Interviewer: The target is a STAS-like domain-containing protein from Gammaproteobacteria: MKTRNKATVIINIGKDYSAIPFGRYRTDSKFSAEKFRDDVLIPALEKYDTVVIELDDVRMSYGSSFLEETFGGLIRRGFSAKDILRKIKVETELDDYRTEIKNYIDRAEKSVAH

The starting nanobody, numbered sequentially like the target, is: QVQLQESGGGLVQAGGSLRLSCAVSGSISSLRSMDWYRQAPGKQRELVASLYSSGGINYADSVKGRFTITRDNAKNTVYLQMNSLKPEDTAVYYCHAEVTRVGPFRILIDYWGQGTQVTVSS

Structure prediction before any mutation:
Amino acid sequence: MKTRNKATVIINIGKDYSAIPFGRYRTDSKFSAEKFRDDVLIPALEKYDTVVIELDDVRMSYGSSFLEETFGGLIRRGFSAKDILRKIKVETELDDYRTEIKNYIDRAEKSVAH
Amino acid sequence: QVQLQESGGGLVQAGGSLRLSCAVSGSISSLRSMDWYRQAPGKQRELVASLYSSGGINYADSVKGRFTITRDNAKNTVYLQMNSLKPEDTAVYYCHAEVTRVGPFRILIDYWGQGTQVTVSS
């Protein structure tokens, strides 16, 4: 009737998934981007109003393939860039990752017909 | 699972005082904060005061020094004492709770009360 309850899930990649996430596809790594996107991120996007992704507790730098497949790969899985940017909040002390992730989403959107 | 019920609103003359109450029922084992918001006609809802489970307190600048948020743990009730009221304080006041739920991830759930009208006449 009035305001619905809103639910936010907070996912810390380093603590909740892997301290050393790397690689694009499941065949590259046990803790690849494809696995994170399909087993963790997409289910969260489908269940919650907002998904906060905390980046900063990993033990190594994120590779471009990991970030591109995780976030750009959402476009290839049928999410719109507008919904991704509205629903996903990336928390990091490193602004370069935020810019990189947005660029991957935008590039992936240009590459597919939506 | 969490229900919030506001009371204590009404009509008061400028310079007067009111105390709002927010009774909390249901599952509150992981309460993160209790908050008061207000919304005047035609304006966006704005935060008035927050009381965190840690004991931290925050006030909007417009009410600092005039409003006090407190909690009675025995009654599971949060209060907003509003002193030196001004016509600009006229609004519907909403109780809000932020609850953390245990799971494989941290989940934050926002609960809202129905609101109580405060009208400050000049």
């Amino acid at each position: 009737m009035k305001t619905r309850n809103k639910a936010t899930v907070i996912i810390n990649i380093g603590k909740d998934y892997s301290a050393i996430p790397f690689g694009r596809y499941r065949t590259d790594s046990k803790f690849s981007a494809e696995k994170f996107r399909d087993d963790v991120l997409i289910p969260a996007l489908e269940k919650y109003d907002t998904v906060v992704i905390e980046l900063d507790d990993v033990r190594m730098s994120y590779g471009s393939s990991f970030l591109e497949e995780t976030f750009g790969g959402l476009i290839r899985r049928g999410f719109s860039a507008k919904d991704i940017l509205r629903k996903i909040k990336v928390e990091t002390e490193l602004d370069d990752y935020r810019t990189e992730i947005k660029n991957y989403i935008d590039r992936a959107e240009k590459s597919v017909a939506h | 699972q969490v229900q919030l019920q506001e009371s204590g609103g009404g009509l008061v003359q400028a310079g007067g005082s009111l105390r709002l109450s927010c009774a909390v029922s249901g599952s509150i084992s992981s309460l993160r904060s209790m908050d008061w918001y207000r919304q005047a006609p035609g304006k966006q809802r704005e935060l008035v005061a927050s009381l965190y489970s840690s004991g931290g307190i925050n006030y909007a600048d417009s009410v600092k020094g005039r409003f006090t948020i407190t909690r009675d743990n025995a009654k599971n009730t949060v209060y907003l004492q509003m002193n030196s009221l001004k016509p600009e304080d006229t609004a519907v006041y909403y109780c809000h709770a932020e609850v953390t739920r245990v799971g494989p991830f941290r989940i934050l759930i926002d609960y809202w009360g129905q609101g109580t009208q405060v009208t400050v006449s000049s």

Designer: Every structure and outcome here is a computer prediction, with no laboratory measurement behind it.

Interviewer: What happens with R106Y and L108Y, in the binder's CDR3?

Designer: The starting design has no reliable placement, so neither old residue has known contacts. Predicted affinity falls, and the start remains the parent sequence. The variant's placement is uncertain too, leaving no structural explanation.

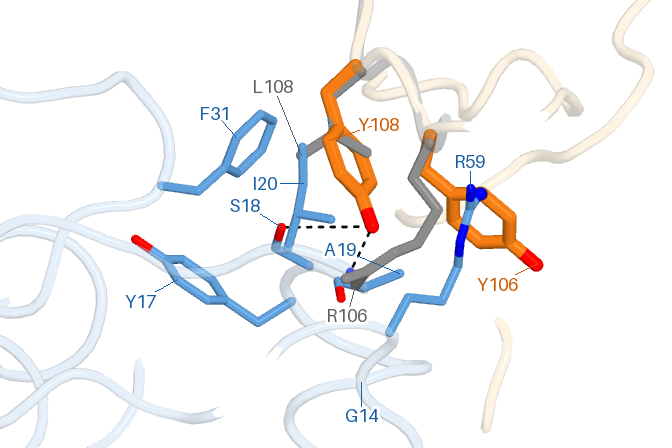
R106Y and L108Y overlaid near target Y17, I20 and F31, with old side chains gray, new ones orange and target residues blue. Dashes in these pictures mark polar contacts in a single prediction; the text goes by what most predictions agree on, which may be fewer bonds.

Interviewer: What about R101M and I107V, also in CDR3?

Designer: Again, the old contacts are unknown. Predicted affinity rises, and this becomes the parent sequence. A defined interface appears, with V107 against the target's strand residue V9 and loop residue Y48, while M101 makes no lasting contact. Valine may fit that hydrophobic spot well, though either substitution could be responsible.

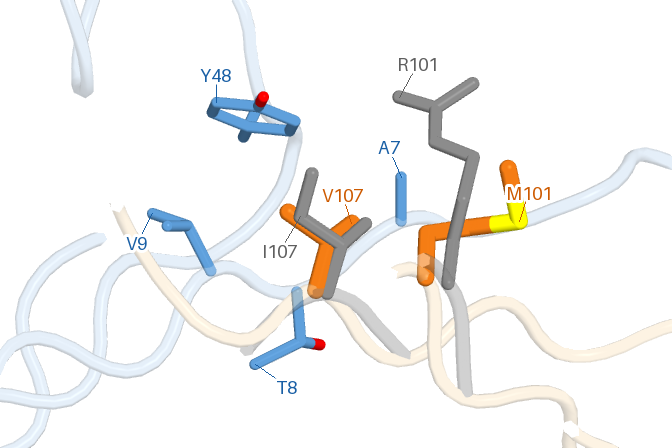
I107V and R101M, with target A7, T8, V9 and Y48.

Interviewer: Suppose V107I restores the isoleucine, alongside S30N in CDR1?

Designer: V107 touches target V9 and Y48, while S30 has no regular partner. The pair is computed to be unfavorable and is dropped. I107 keeps Y48 but loses V9, and N30 stays out of contact. The extra carbon may spoil a close fit, although S30N could also contribute.

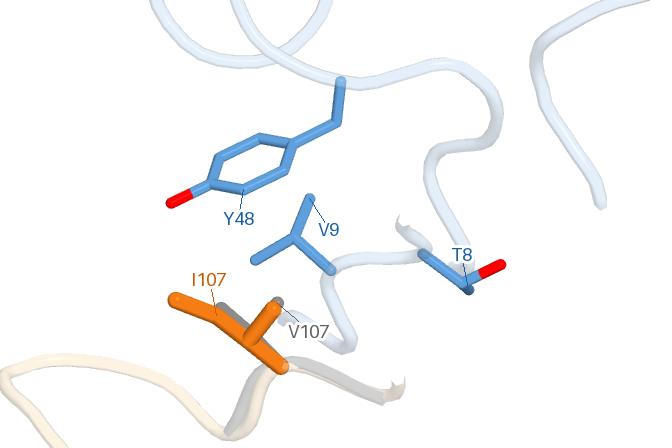
V107I, with target T8, V9 and Y48.

Interviewer: How do F105Y and L108I fare in CDR3?

Designer: F105 lies against target V9 and I11 on the strand, and the helical residues D16 and V40. L108 rests on target I10 and forms a backbone-to-backbone hydrogen bond with T8. Predicted affinity is essentially unchanged, so the parent sequence stays. Y105 loses only V40, and I108 keeps both interactions. An aromatic ring and a branched hydrophobe are preserved, which probably explains the tolerance.

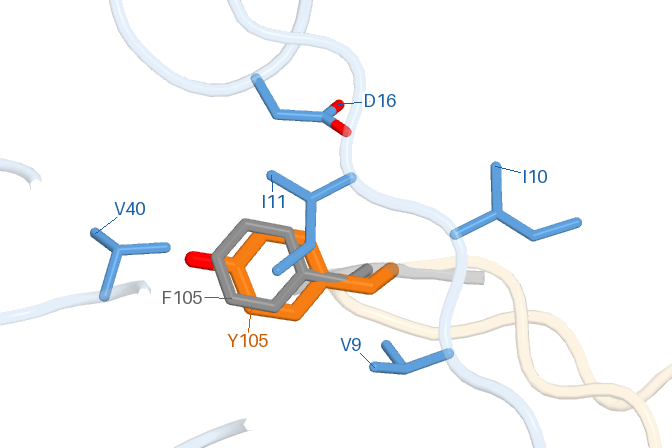
F105Y, with target V9, I10, I11, D16 and V40.

Interviewer: And V107T alone?

Designer: This replaces the valine nestled against target V9 and Y48. Predicted affinity falls sharply, and valine stays. The binder no longer has a dependable placement. Threonine is nearly the same shape but swaps a methyl for a hydroxyl, so this spot probably needs a nonpolar side chain.

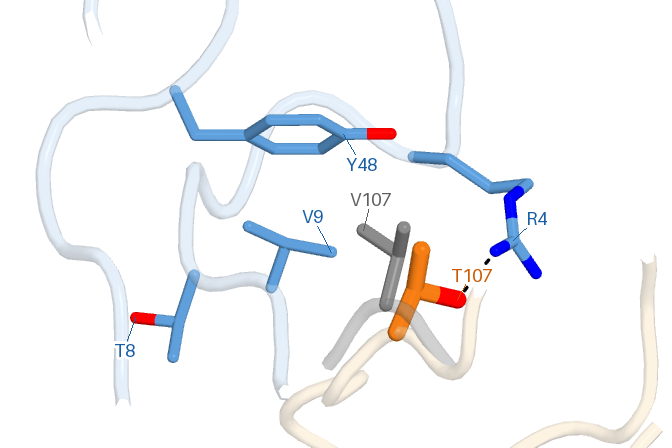
V107T, with target R4, T8, V9 and Y48.

Interviewer: What does Y111R do, farther along CDR3?

Designer: Y111 leans on N5, in a target loop. The substitution is computed to be strongly unfavorable and is discarded. The predicted arrangement becomes unreliable. The ring may help steady this end of the interface, or a positive charge may sit poorly near the target's basic N-terminal stretch.

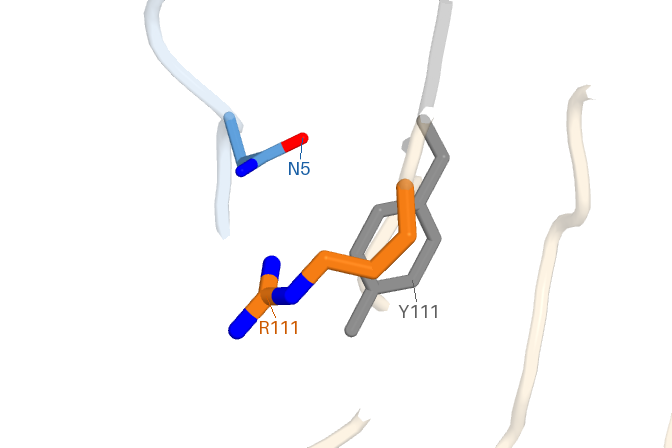
Y111R, with target N5.

Interviewer: Does I28F in CDR1 make a difference?

Designer: I28 has no consistent contact with the target. Predicted affinity rises, and F28 enters the parent sequence. It makes no consistent contact either, so any benefit is presumably indirect, perhaps through packing within the nanobody.

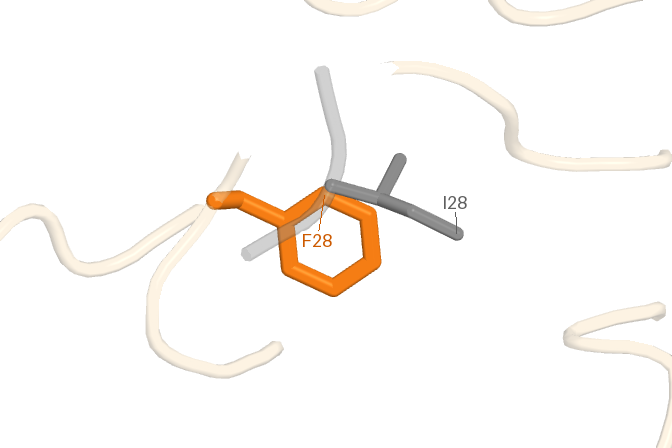
I28F, with no target residue near enough to show.

Interviewer: What comes of Y52K in CDR2 with P104R in CDR3?

Designer: Y52 has no stable target partner, and P104 just grazes target D16. Together the substitutions are computed to be favorable, and both carry forward. K52 stays out of contact, while R104 brushes target V40. Removing proline might let the loop settle beside F105, but such faint contacts cannot explain the gain or apportion it.

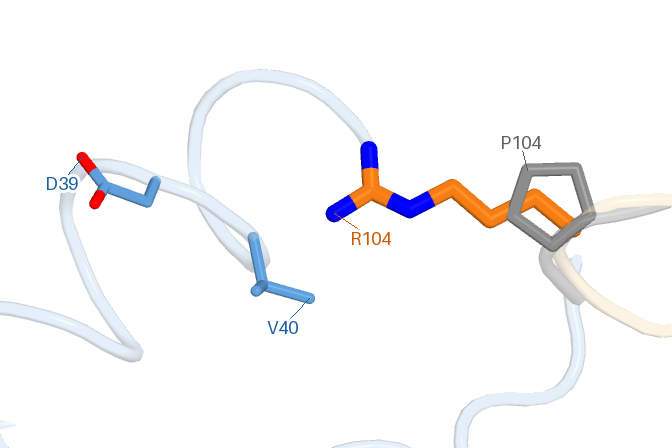
P104R, with target D39 and V40.

Interviewer: Now take R104L with V107A.

Designer: R104 only skims target V40, whereas V107 sits against V9 and Y48. There is a large fall in predicted affinity, so neither is kept. L104 has no regular contact, and A107 retains only Y48. The binder's D110 gains packing and a hydrogen bond to the backbone at target K6, evidently without compensating. Alanine may be too small to fill the valine's space, though losing R104 could matter too.

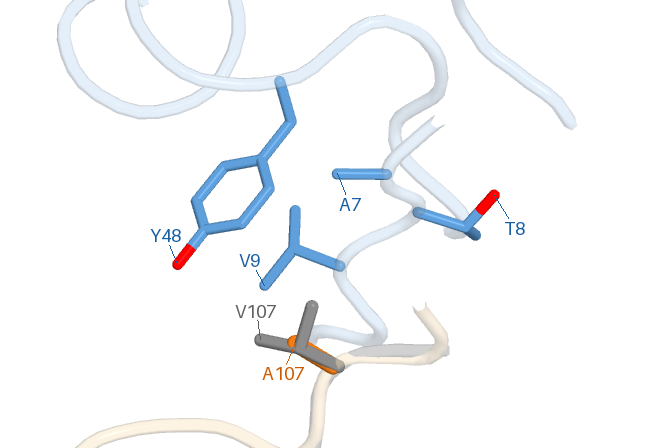
V107A, with target A7, T8, V9 and Y48.

Interviewer: How about tryptophans, R32W in CDR1 and F105W?

Designer: R32 makes no steady contact, and F105 covers target V9, I11, D16 and V40. Predicted affinity falls, leaving the parent sequence in place. W105 reaches the same residues, W32 engages nothing, and D110 again picks up its interactions with target K6. The contacts don't account for the loss, which could come from either bulky ring.

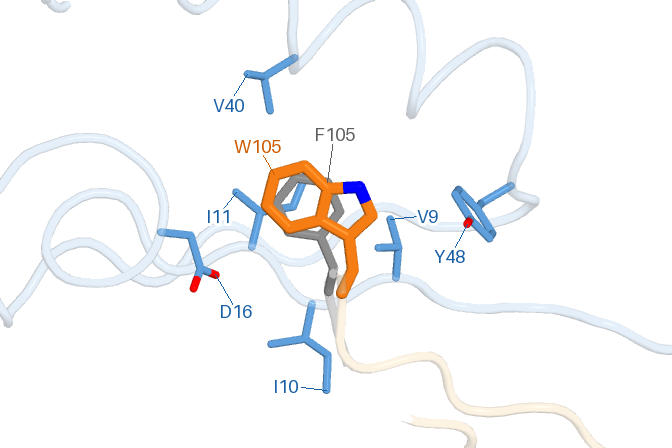
F105W, with target V9, I10, I11, D16, V40 and Y48.

Interviewer: What follows from V107F and I109D in CDR3?

Designer: V107 meets target V9 and Y48, and I109 rests against N5. This combination is computed to be highly unfavorable and is set aside. No trustworthy placement remains. Phenylalanine may crowd the valine's site, and aspartate replaces nonpolar packing with a charge, so either could do the damage.

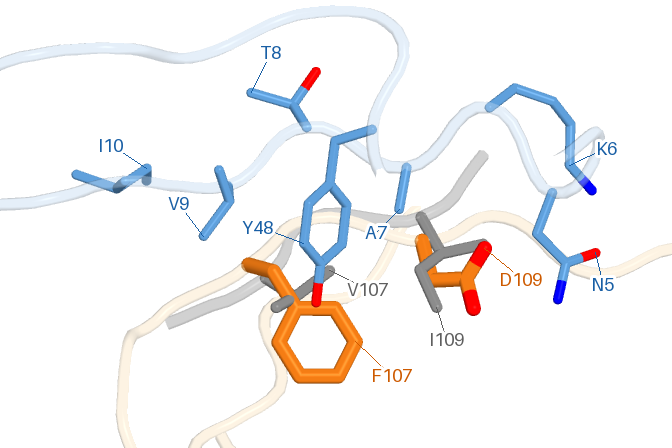
V107F and I109D, with target N5 through I10 and Y48.

Interviewer: And F105Y paired with R32D?

Designer: F105 has its patch of target V9, I11, D16 and V40, and R32 has no fixed partner. Predicted affinity holds about level, and the parent sequence is retained. Y105 again gives up V40, while D32 makes no contact. Tyrosine has now come out even with different companions, suggesting it is an acceptable stand-in.

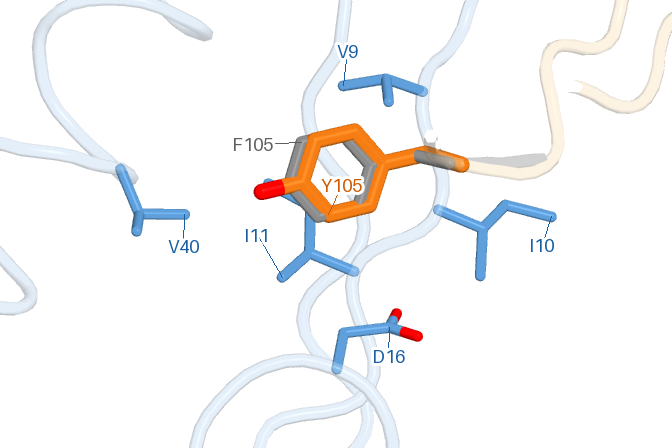
F105Y, with target V9, I10, I11, D16 and V40.

Interviewer: What if F105V comes with L108G?

Designer: Those replace the ring on that same target patch and the leucine that touches I10 and pairs with T8's backbone. Predicted affinity falls steeply, and both are rejected. The binder's position becomes uncertain. Both substitutions remove hydrophobic surface, and glycine's flexibility may also loosen the backbone pairing.

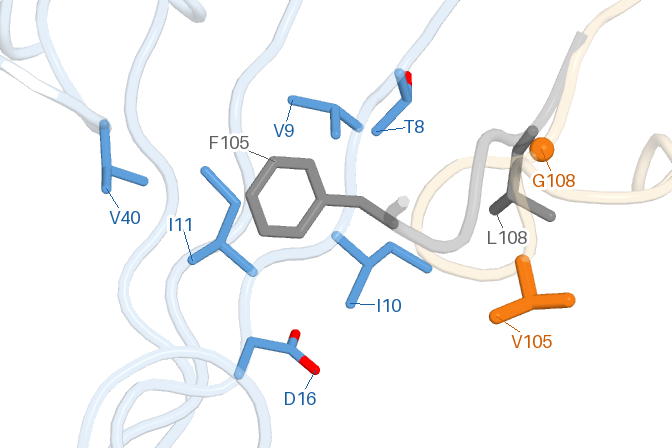
F105V and L108G overlaid, with target T8 through I11, D16 and V40.

Interviewer: Where do R106K and Y111R lead?

Designer: R106 packs against target I10, hydrogen-bonds with it backbone to backbone, and forms a salt bridge with the strand residue E54. Y111 touches target N5. The result is computed to be unfavorable, so the parent sequence stands. K106 keeps the I10 interactions but loses the salt bridge, perhaps because lysine is shorter. R111 still touches N5, and the binder's W112 adds a backbone hydrogen bond there. Since Y111R hurt alone in an earlier parent sequence, lysine cannot take all the blame.

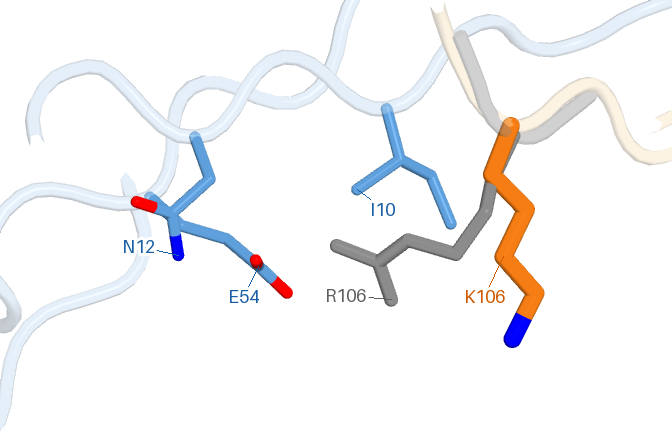
R106K, with target I10, N12 and E54.

Interviewer: Consider the neighbors F105L and R106H.

Designer: F105 spans target V9, I11, D16 and V40, while R106 engages I10 and E54. Predicted affinity falls a long way, and the pair is left behind. The complex has no convincing arrangement. Leucine lacks the broad ring, and histidine is short and mostly uncharged, so both sets of interactions may weaken.

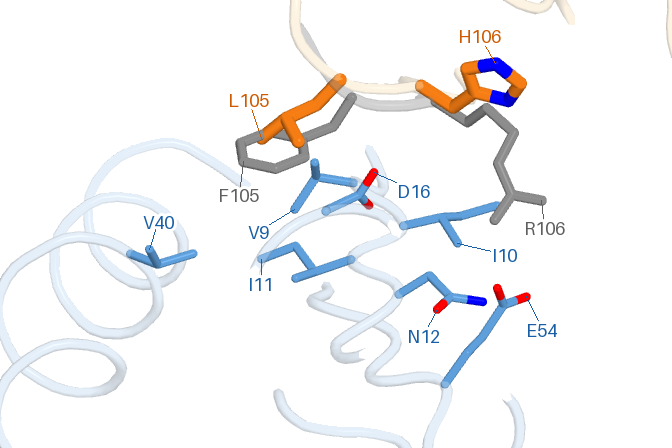
F105L and R106H, with target V9 through N12, D16, V40 and E54.

Interviewer: What about F105R by itself?

Designer: The old ring contacts the target's nonpolar V9, I11 and V40, as well as acidic D16. Arginine is computed to be very unfavorable, so phenylalanine stays. R105 finds no steady partner, and V107 loses target V9. R106 switches its salt bridge from target E54 to D16, and D110 gains a backbone hydrogen bond to N5. That rearrangement suggests the ring anchors the loop on a patch too hydrophobic for a charge.

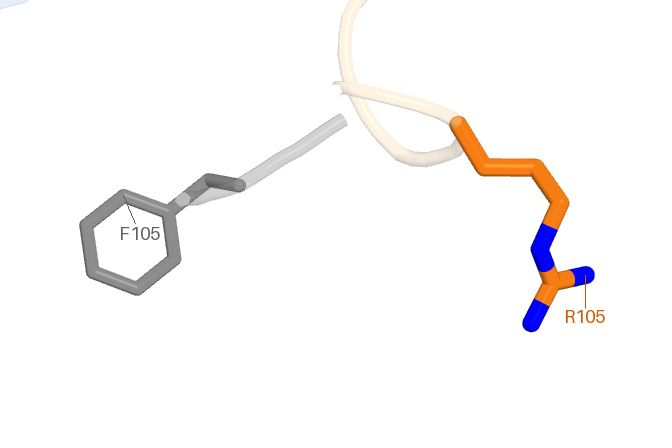
F105R overlaid, with no target residue near enough to show.

Interviewer: How do R32N and M34T play out in CDR1?

Designer: Neither old residue is in regular contact with the target. Predicted affinity rises, and both join the parent sequence. The new residues make no regular contact either. They might alter how CDR1 supports CDR3, but the interface offers no direct explanation.

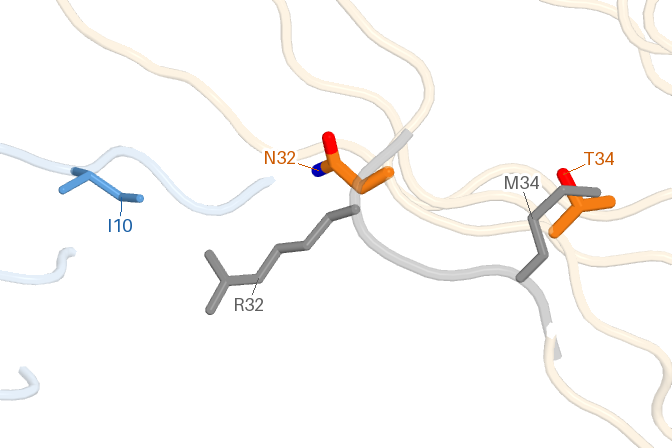
R32N and M34T, with target I10.

Interviewer: What is the effect of R106F with V107T?

Designer: R106 holds target I10 and E54, and V107 touches V9 and Y48. The fall in predicted affinity is large, and neither substitution is adopted. The binder loses its defined placement. Phenylalanine cannot form the salt bridge, but V107T was already very damaging alone, so R106F's own cost is unclear.

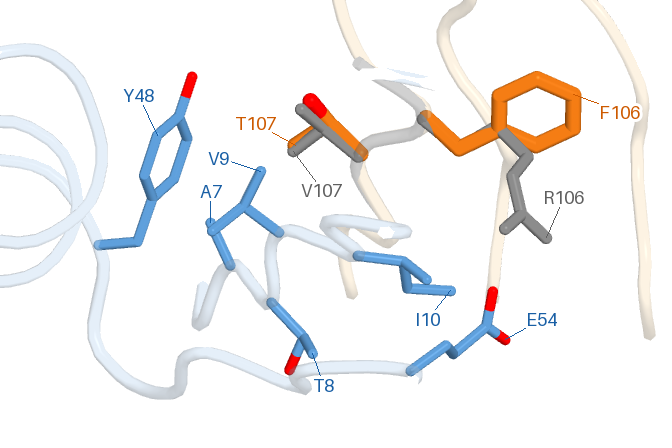
R106F and V107T overlaid, with target A7 through I10, Y48 and E54.

Interviewer: And S33R in CDR1 with T100L in CDR3?

Designer: Neither S33 nor T100 has a lasting target contact. The pair is computed to be favorable and becomes part of the parent sequence. R33 and L100 also lack lasting contacts, but I109 regains its packing on target N5, and D110 adds a backbone hydrogen bond to that residue. One or both substitutions may help position that end of CDR3.

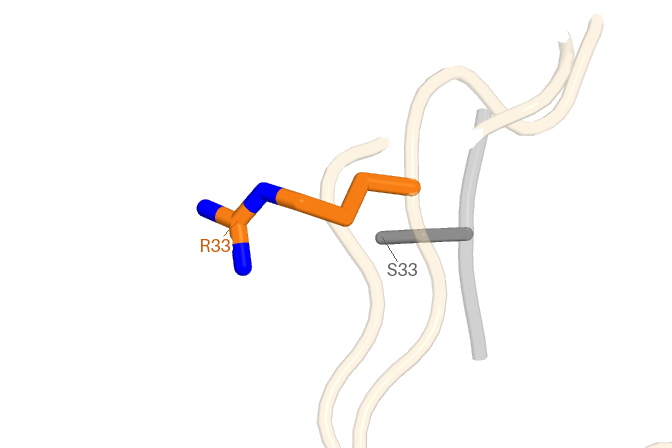
S33R, with no target residue near enough to show.

Interviewer: Which design is best overall?

Designer: That one, carrying I28F, R32N, S33R, M34T, Y52K, T100L, R101M, P104R and I107V. Its predicted affinity is far above the start's, and its interface is modelled with confidence. The sequence is: QVQLQESGGGLVQAGGSLRLSCAVSGSFSSLNRTDWYRQAPGKQRELVASLKSSGGINYADSVKGRFTITRDNAKNTVYLQMNSLKPEDTAVYYCHAEVLMVGRFRVLIDYWGQGTQVTVSS

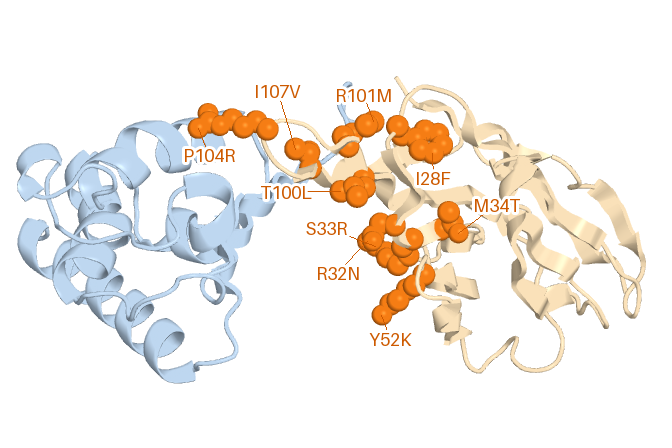
The final complex, with the target pale blue, the binder pale orange and side chains that differ from the start as orange spheres.

Interviewer: What does this target want from a binder?

Designer: The predictions favor a CDR3 that lies along the target's strand, with binder R106, L108 and D110 pairing their backbones with target I10, T8 and K6. Position 105 suits phenylalanine or tyrosine over the patch around target V9 and I11. Position 107 suits a small, nonpolar valine against V9 and Y48. Arginine at 106 reaches target E54, leucine or isoleucine at 108 covers I10, and I109 and Y111 rest on N5.

The clearest things to avoid are arginine at 105 or 111 and threonine at 107. Paired substitutions also argue, less directly, against losing the ring at 105, resizing 107, replacing R106, or introducing G108 or D109. Most retained substitutions make no steady target contact, so the predictions favor preserving this CDR3 stretch while varying the residues around it.